How does a small helical protein grip a surface made largely of strands and loops? This site on the energy transducer TonB from Trinickia mixes nonpolar side chains with exposed backbone groups, so a binder has to cover the greasy patches while replacing the hydrogen bonds that the backbone would otherwise make with water.

The target sequence is: MAKQPPSASASSSAIPEHQASAVVASEAQTEPIFNAAYLHNPAPDYPPMALQRRWEGTVLLKVRVLADGRAEQVTVITSSGHASLDDAAVQAVTAWRFIPARRAGEAIDGWVHVPLVFKAE

The starting binder, a 64-residue minibinder, is: SEEEKFERFVKRAKEIIEQIRKKKGEELAREMYEEFLEALPAARGNSWLRFQQLELLKYKLNAQ

Structure prediction before any mutation:
């Protein structure tokens, strides 16, 4: 077998952007954090019709968190099964504050999964 | 009572963190325990925060 399969697309020394992604994965890096009490992240507004019908579920979101702790991008990875709950989750999380990811003590942009629960209780 | 609900929440969260320790290792379990402790003051009076914290722990237990 050829020795080229792992990095055949480029010489290793000439393409730092490819290696930057791999290097980030190989260095200790923290995930953004959203559940600390001092962040004061509010619950999503329960859509009134969903609450009245007692629709429940968990929306799994993928959130790009900037180094300053703001959410830049919020994407639904797994729907709750109800678009109104999904929309409410995105709306709430977009306004949340995060502790950003860190690498070598420095705040950096990063991604985190946020499982957001709706419980009609 | 709210105190009984809070005590059940704490017990359940610790059980999940122990499962994380066994399945995912000490480092993640310690991180989750520290985050759990930081969440406790708000969770005592807020049922959504208790449910939300448990959901996060379950996700961490079952994620890759």
């Amino acid at each position: 077998m050829a020795k080229q399969p792992p990095s055949a697309s480029a010489s290793s020394s000439a393409i730092p952007e490819h290696q930057a992604s791999a290097v980030v994965a190989s260095e200790a890096q923290t995930e953004p954090i959203f559940n600390a009490a001092y962040l004061h992240n509010p619950a999503p507004d329960y859509p009134p019709m969903a609450l009245q019908r007692r629709w429940e579920g968990t929306v799994l979101l993928k959130v790009r968190v900037l180094a300053d702790g703001r959410a830049e991008q919020v994407t639904v990875i797994t729907s709750s099964g109800h678009a109104s709950l999904d929309d409410a989750a995105v709306q709430a999380v977009t306004a949340w504050r995060f502790i950003p990811a860190r690498r070598a003590g420095e705040a950096i942009d990063g991604w985190v999964h946020v499982p957001l629960v709706f419980k009609a209780e | 009572s709210e105190e009984e609900k809070f005590e059940r929440f704490v017990k359940r969260a610790k059980e999940i963190i122990e499962q994380i320790r066994k399945k995912k290792g000490e480092e993640l379990a310690r991180e989750m325990y520290e985050e759990f402790l930081e969440a406790l003051p708000a969770a005592r009076g807020n049922s959504w925060l208790r449910f939300q914290q448990l959901e996060l722990l379950k996700y961490k237990l079952n994620a890759q």

All structures and binding effects described here are computed predictions, not experimental measurements.

The binder's third helix supplies most of the starting interface, from W48 among nonpolar target residues to K60, which forms a salt bridge with target E31. Its second helix meets the target around I33, A36 and A37. Each trial mutates the running best, initially the starting binder, and is compared with it.

What does Y to R at position 59 do?

Predicted binding is greatly reduced, and Y59 stays. The tyrosine lies against target L60, H113 and P115 and hydrogen bonds to H113. The arginine variant cannot be placed reliably, which suggests that a flexible, charged chain is a poor substitute for this ring.

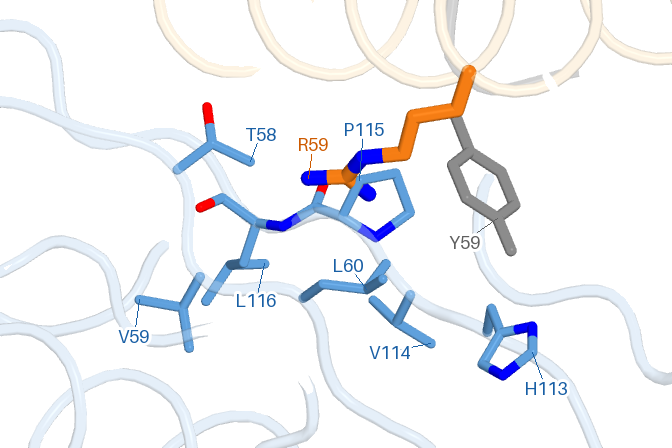
Y to R at position 59 is overlaid on the earlier pose near target L60, H113 and P115, with the old side chain gray, the new one orange and target residues blue. Throughout, dashed lines are the polar contacts of just the one model drawn; some don't hold up in repeat predictions, and the text doesn't count them.

How does Q to F at position 53 fare?

It ranks higher and becomes the running best. The glutamine's hydrogen bond to target N35 gives way to a ring resting against that residue, plausibly a good cover for its flat amide. Elsewhere, binder P41 and A42 gain contact with target A37, and binder L49 with N35, while binder Q52 and L56 lose their packing against target V117 and N35, respectively.

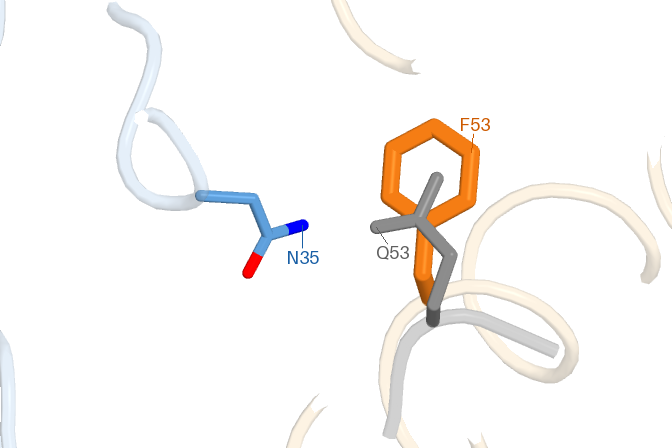
Q to F at position 53 is shown beside target N35.

What follows from E to R at position 55?

The predicted effect is strongly negative, so the mutation is dropped. In the running best, E55 touches target V117. The variant has no dependable bound structure, and that nonpolar contact alone does not explain the cost of reversing the charge.

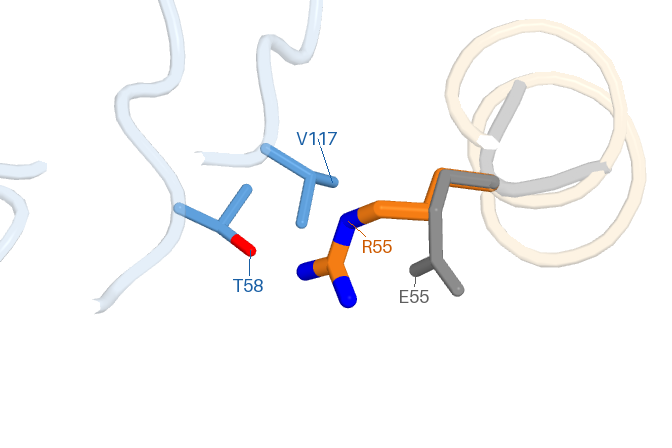
E to R at position 55 is overlaid on the earlier pose near target T58 and V117.

What about E to D at position 35 together with L to F at position 56?

The pair comes out far behind in the prediction and is discarded. Binder E35 rests against target I33, and binder L56 against target F34 and P115, whereas the variant's placement is uncertain. The shorter acid may lose reach or the ring may crowd its neighbours, but the effects cannot be separated.

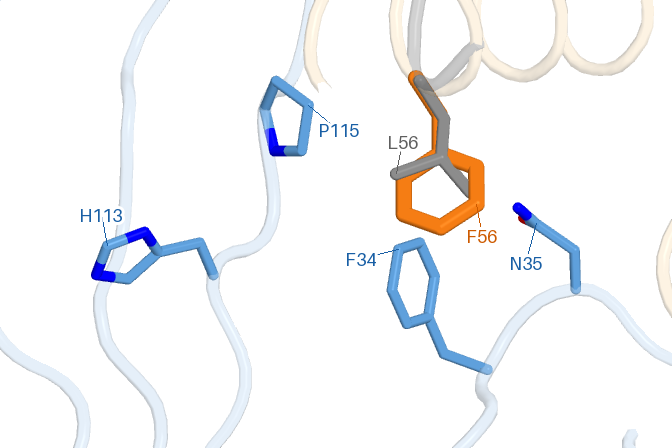
L to F at position 56 is overlaid on the earlier pose near target F34, N35 and P115.

Does P to A at position 41 make a difference?

Predicted affinity is much lower, and P41 remains. This proline in the second helix sits against target A37, which alanine only grazes. The ring may matter both as a contact and for the shape it gives the helix.

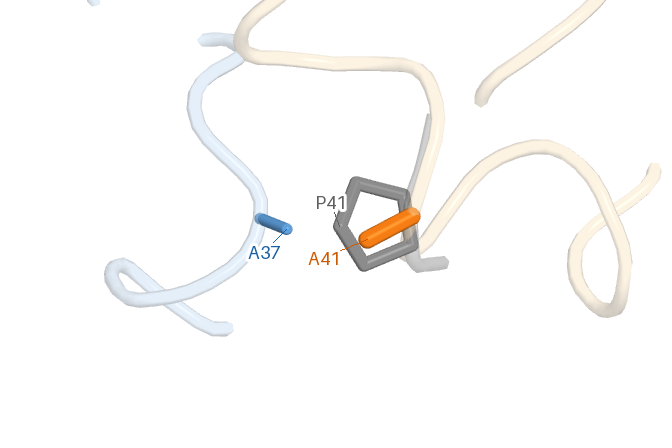
P to A at position 41 is shown with target A37.

Where does E to K at position 55 rank?

It ranks far lower, leaving the running best in place. Glutamate meets target V117, while the lysine variant finds no convincing position on the target. Taken with the arginine result, this suggests that a long, positive side chain is unwelcome here.

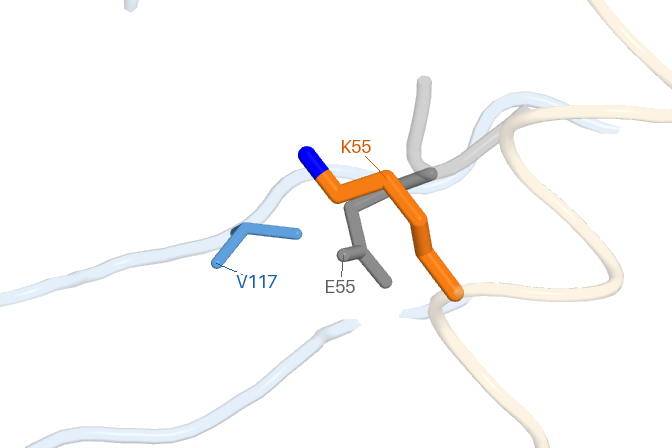
E to K at position 55 appears next to target V117.

What happens with F to D at position 51 plus Q to N at position 52?

Predicted binding is greatly improved, and both mutations enter the running best. Where F51 leans on target V117 and K119, D51 forms a salt bridge with K119, despite the like charge of target E121 nearby. Binder Q52 touches target L116 and hydrogen bonds to the backbone of target P115; the shorter N52 touches V117 and bonds to the backbones of both P115 and V117. An amide can both donate and accept hydrogen bonds, which suits an exposed strand, but neither mutation can be credited alone.

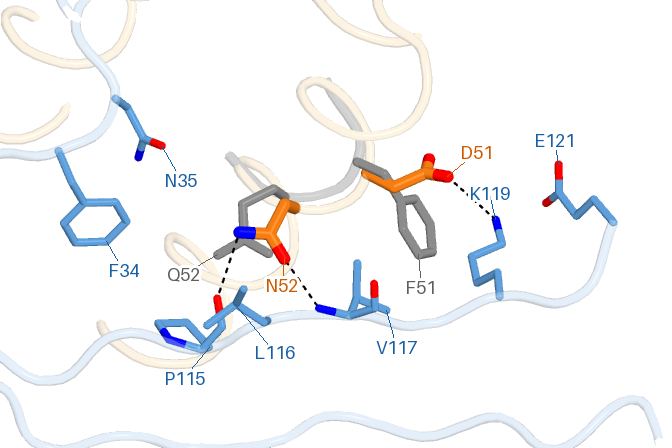
F to D at position 51 and Q to N at position 52 are shown with target P115, V117, K119 and E121.

What is the result of L to Y at position 49 with N to W at position 52?

The variant ranks far lower, and neither mutation is kept. Binder L49 only brushes target N35, but N52 bonds to the target backbone at P115 and V117. No reliable complex emerges. Replacing that small amide with a bulky ring is a plausible cause, though the tyrosine may contribute.

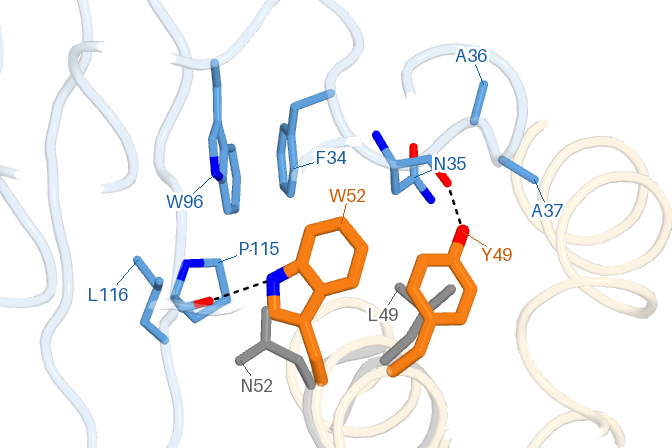
L to Y at position 49 and N to W at position 52 appear near target N35, W96, P115 and L116.

How do A to N at position 39 and A to G at position 42 perform together?

Their predicted effect is strongly negative, so both alanines stay. Binder N39 turns a simple contact with target N35 into a hydrogen bond to its backbone, while G42 loses alanine's hold on target A37. Contacts appear elsewhere, but binder E38 loses its links to target A36 and A37, and binder P41 also leaves A37. Glycine's flexibility may unsettle the second helix, although it is not tested alone.

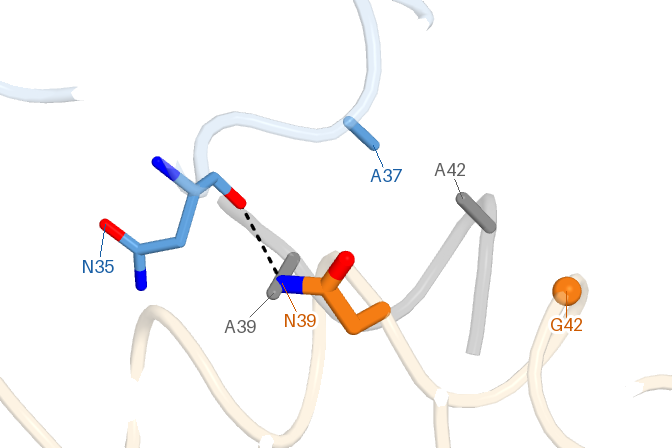
A to N at position 39 and A to G at position 42 are shown with target N35 and A37.

What comes of E to Q at position 35?

Predicted binding is essentially unchanged, and the running best keeps E35. Glutamine preserves the contact with target I33 and adds a hydrogen bond to target N35, while binder A39 loses touch with that residue. The negative charge seems dispensable here.

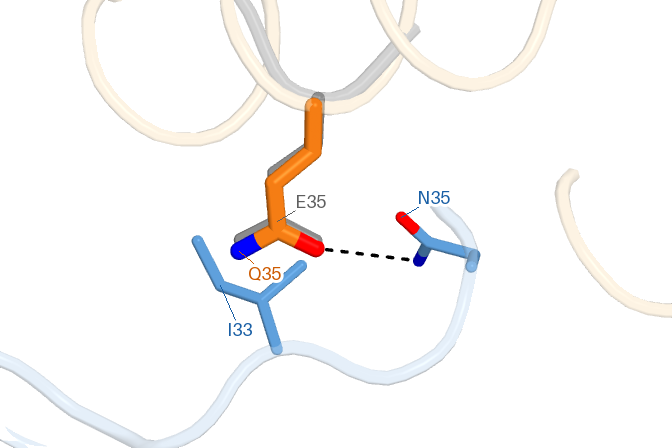
E to Q at position 35 is drawn beside target I33 and N35.

How does the design respond to E to P at position 38?

It falls far behind in the prediction, and E38 is retained. The glutamate lies against target A36 and makes a backbone-to-backbone hydrogen bond with target A37. Proline scarcely reaches A37, and binder A39, P41 and A42 lose their contacts too, although binder E55 gains one with target P115. Proline's constrained backbone probably distorts this part of the helix.

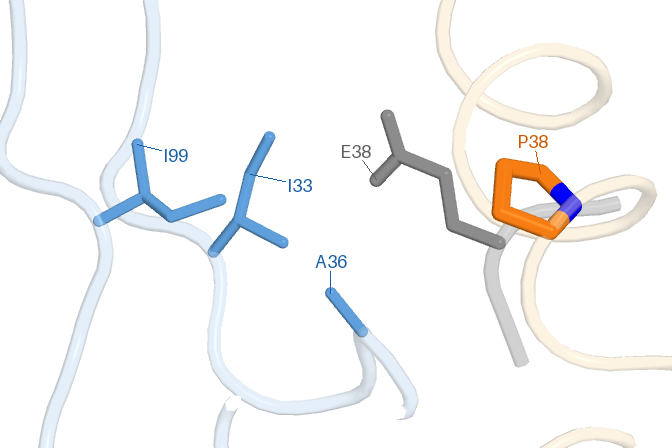
E to P at position 38 is shown with target I33, A36 and I99.

What do E to Y at position 35 and Y to W at position 59 do in combination?

Predicted affinity is much lower, and the pair is set aside. Binder E35 touches target I33, while Y59 meets target L60 and hydrogen bonds to target H113. The variant's binding arrangement is unresolved. Tryptophan is larger than tyrosine and lacks its hydroxyl, but either mutation could be responsible.

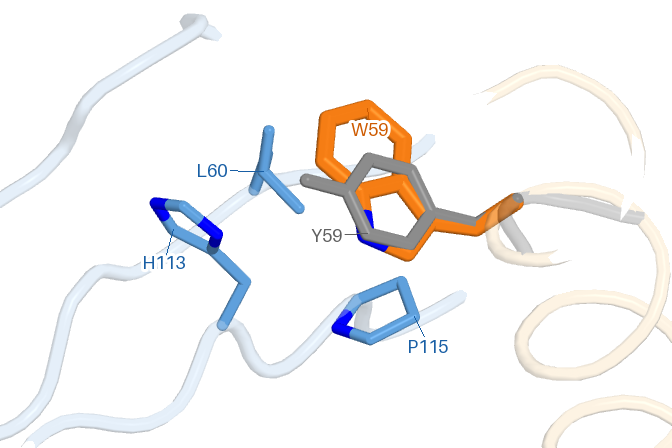
Y to W at position 59 is overlaid on the earlier pose near target L60, H113 and P115.

What is the effect of W to L at position 48?

Predicted binding is sharply reduced, so W48 stays. The tryptophan nestles among target A43, P44, W96 and L116 and hydrogen bonds to the backbone of target V117. Leucine offers less surface and no side-chain donor, which may be why the variant cannot be positioned with confidence.

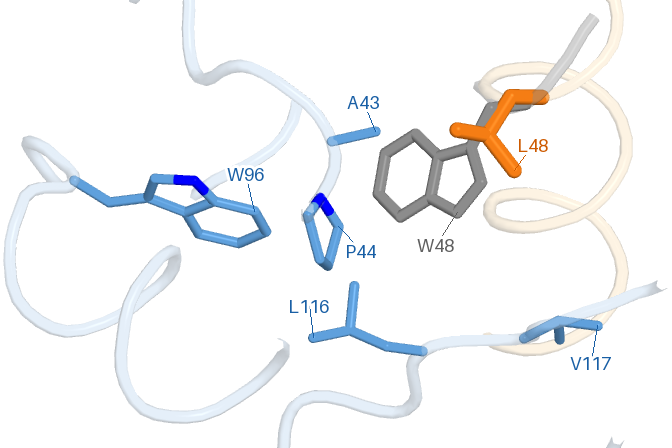
W to L at position 48 is shown among target A43, P44, W96, L116 and V117.

And E to D at position 55?

It ranks far lower and is not kept. By this stage E55 only skims target T58 and P115, and the variant yields no trustworthy complex, so the contacts leave the loss unexplained. Since aspartate fares poorly along with arginine and lysine, negative charge alone appears insufficient.

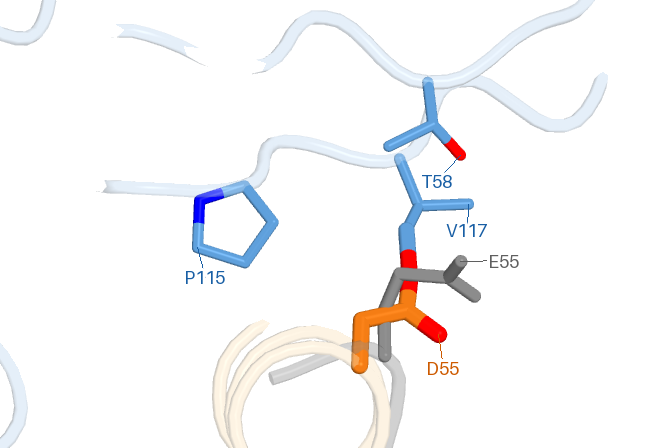
E to D at position 55 appears with target T58, P115 and V117.

How does P to W at position 41 compare?

It comes out behind in the prediction, and P41 again remains. Both residues contact target A37. With alanine also ranking lower, proline's particular shape may count for more than simply reaching the target.

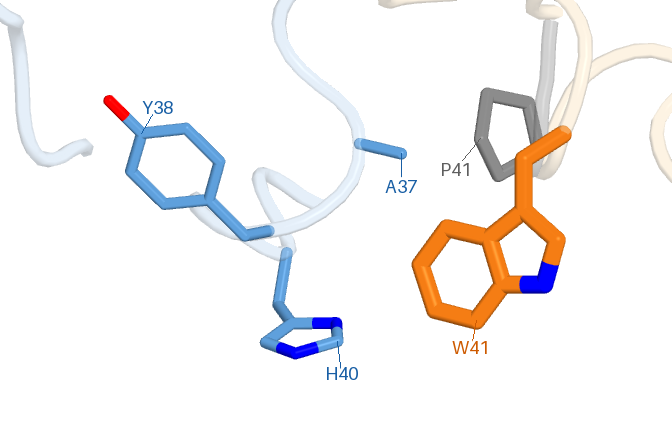
P to W at position 41 is drawn near target A37, Y38 and H40.

What changes with E to R at position 38?

The predicted effect is strongly negative, and the running best stands. Arginine still touches target A36, but the backbone hydrogen bond to target A37 is gone. Binder E35, A39 and P41 lose packing, though E35 gains a hydrogen bond to target N35 and binder E55 a contact with target P115. As with proline, the second helix seems to sit less well.

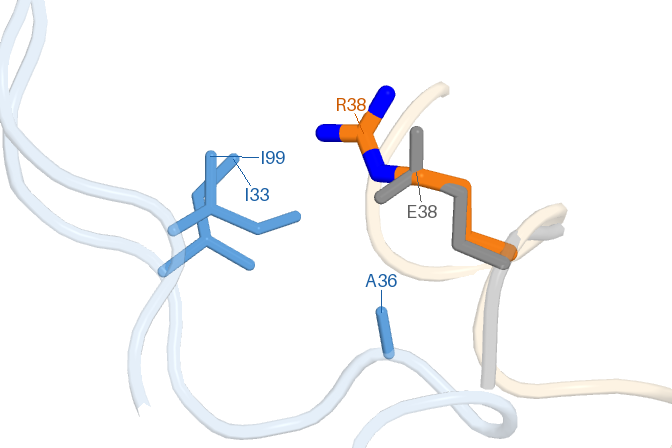
E to R at position 38 is shown with target I33, A36 and I99.

Where does L to Q at position 49 leave the design?

It ranks higher and becomes the running best. Leucine makes only glancing contact with target N35, whereas glutamine hydrogen bonds to the backbone of target N41. A polar amide probably suits this loop better than an underused nonpolar group.

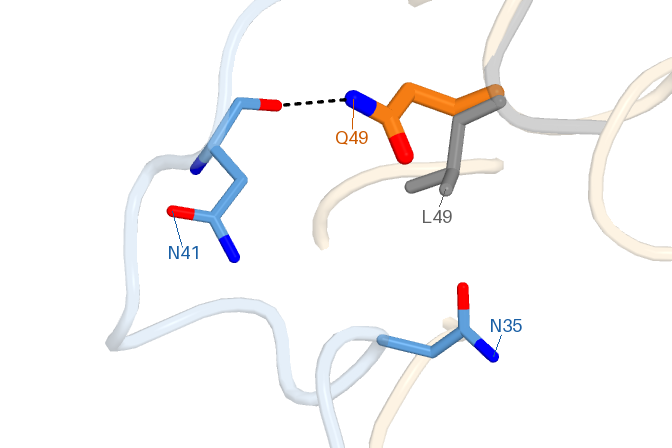
L to Q at position 49 appears beside target N35 and N41.

The best design overall ranks far higher than the start and has a confidently predicted interface. It carries L to Q at position 49, F to D at position 51, Q to N at position 52 and Q to F at position 53.

Its sequence is: SEEEKFERFVKRAKEIIEQIRKKKGEELAREMYEEFLEALPAARGNSWQRDNFLELLKYKLNAQ

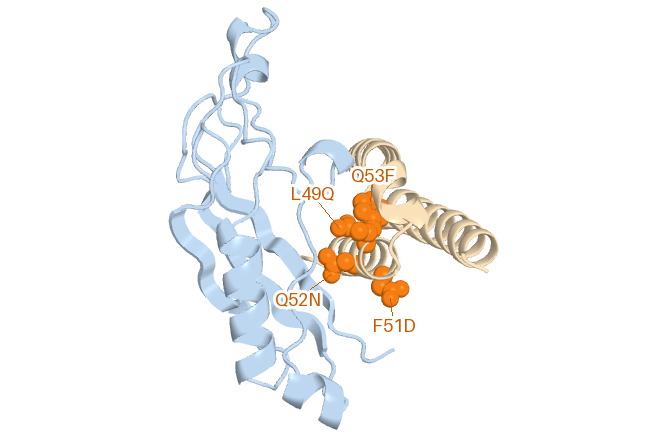
The whole final complex shows the target in pale blue and the binder in pale orange, with side chains that differ from the start as orange spheres.

What, then, does this target want from a binder?

The predictions favor aromatic anchors that also hydrogen bond: binder W48 beside target W96 and L116, and binder Y59 against target L60 and H113. Between them, binder F53 covers target N35, and binder L56 meets target F34 and P115. They also favor amides that reach the target's backbone, with N52 bonding to P115 and V117, and Q49 to N41. Complementary charges flank the site: binder K60 pairs with target E31, and binder D51 lies against target K119, though without a salt bridge in the final model.

On the second helix, the predictions favor keeping E38, P41 and A42 seated around target A37, with the backbone hydrogen bond from E38 intact, while position 35 accepts glutamate or glutamine. They disfavor leucine at 48, arginine at 59, proline or arginine at 38, alanine or tryptophan at 41, and arginine, lysine or aspartate at 55. Larger rings at 52, 56 and 59 and glycine at 42 also look risky, although that evidence comes only from paired mutations.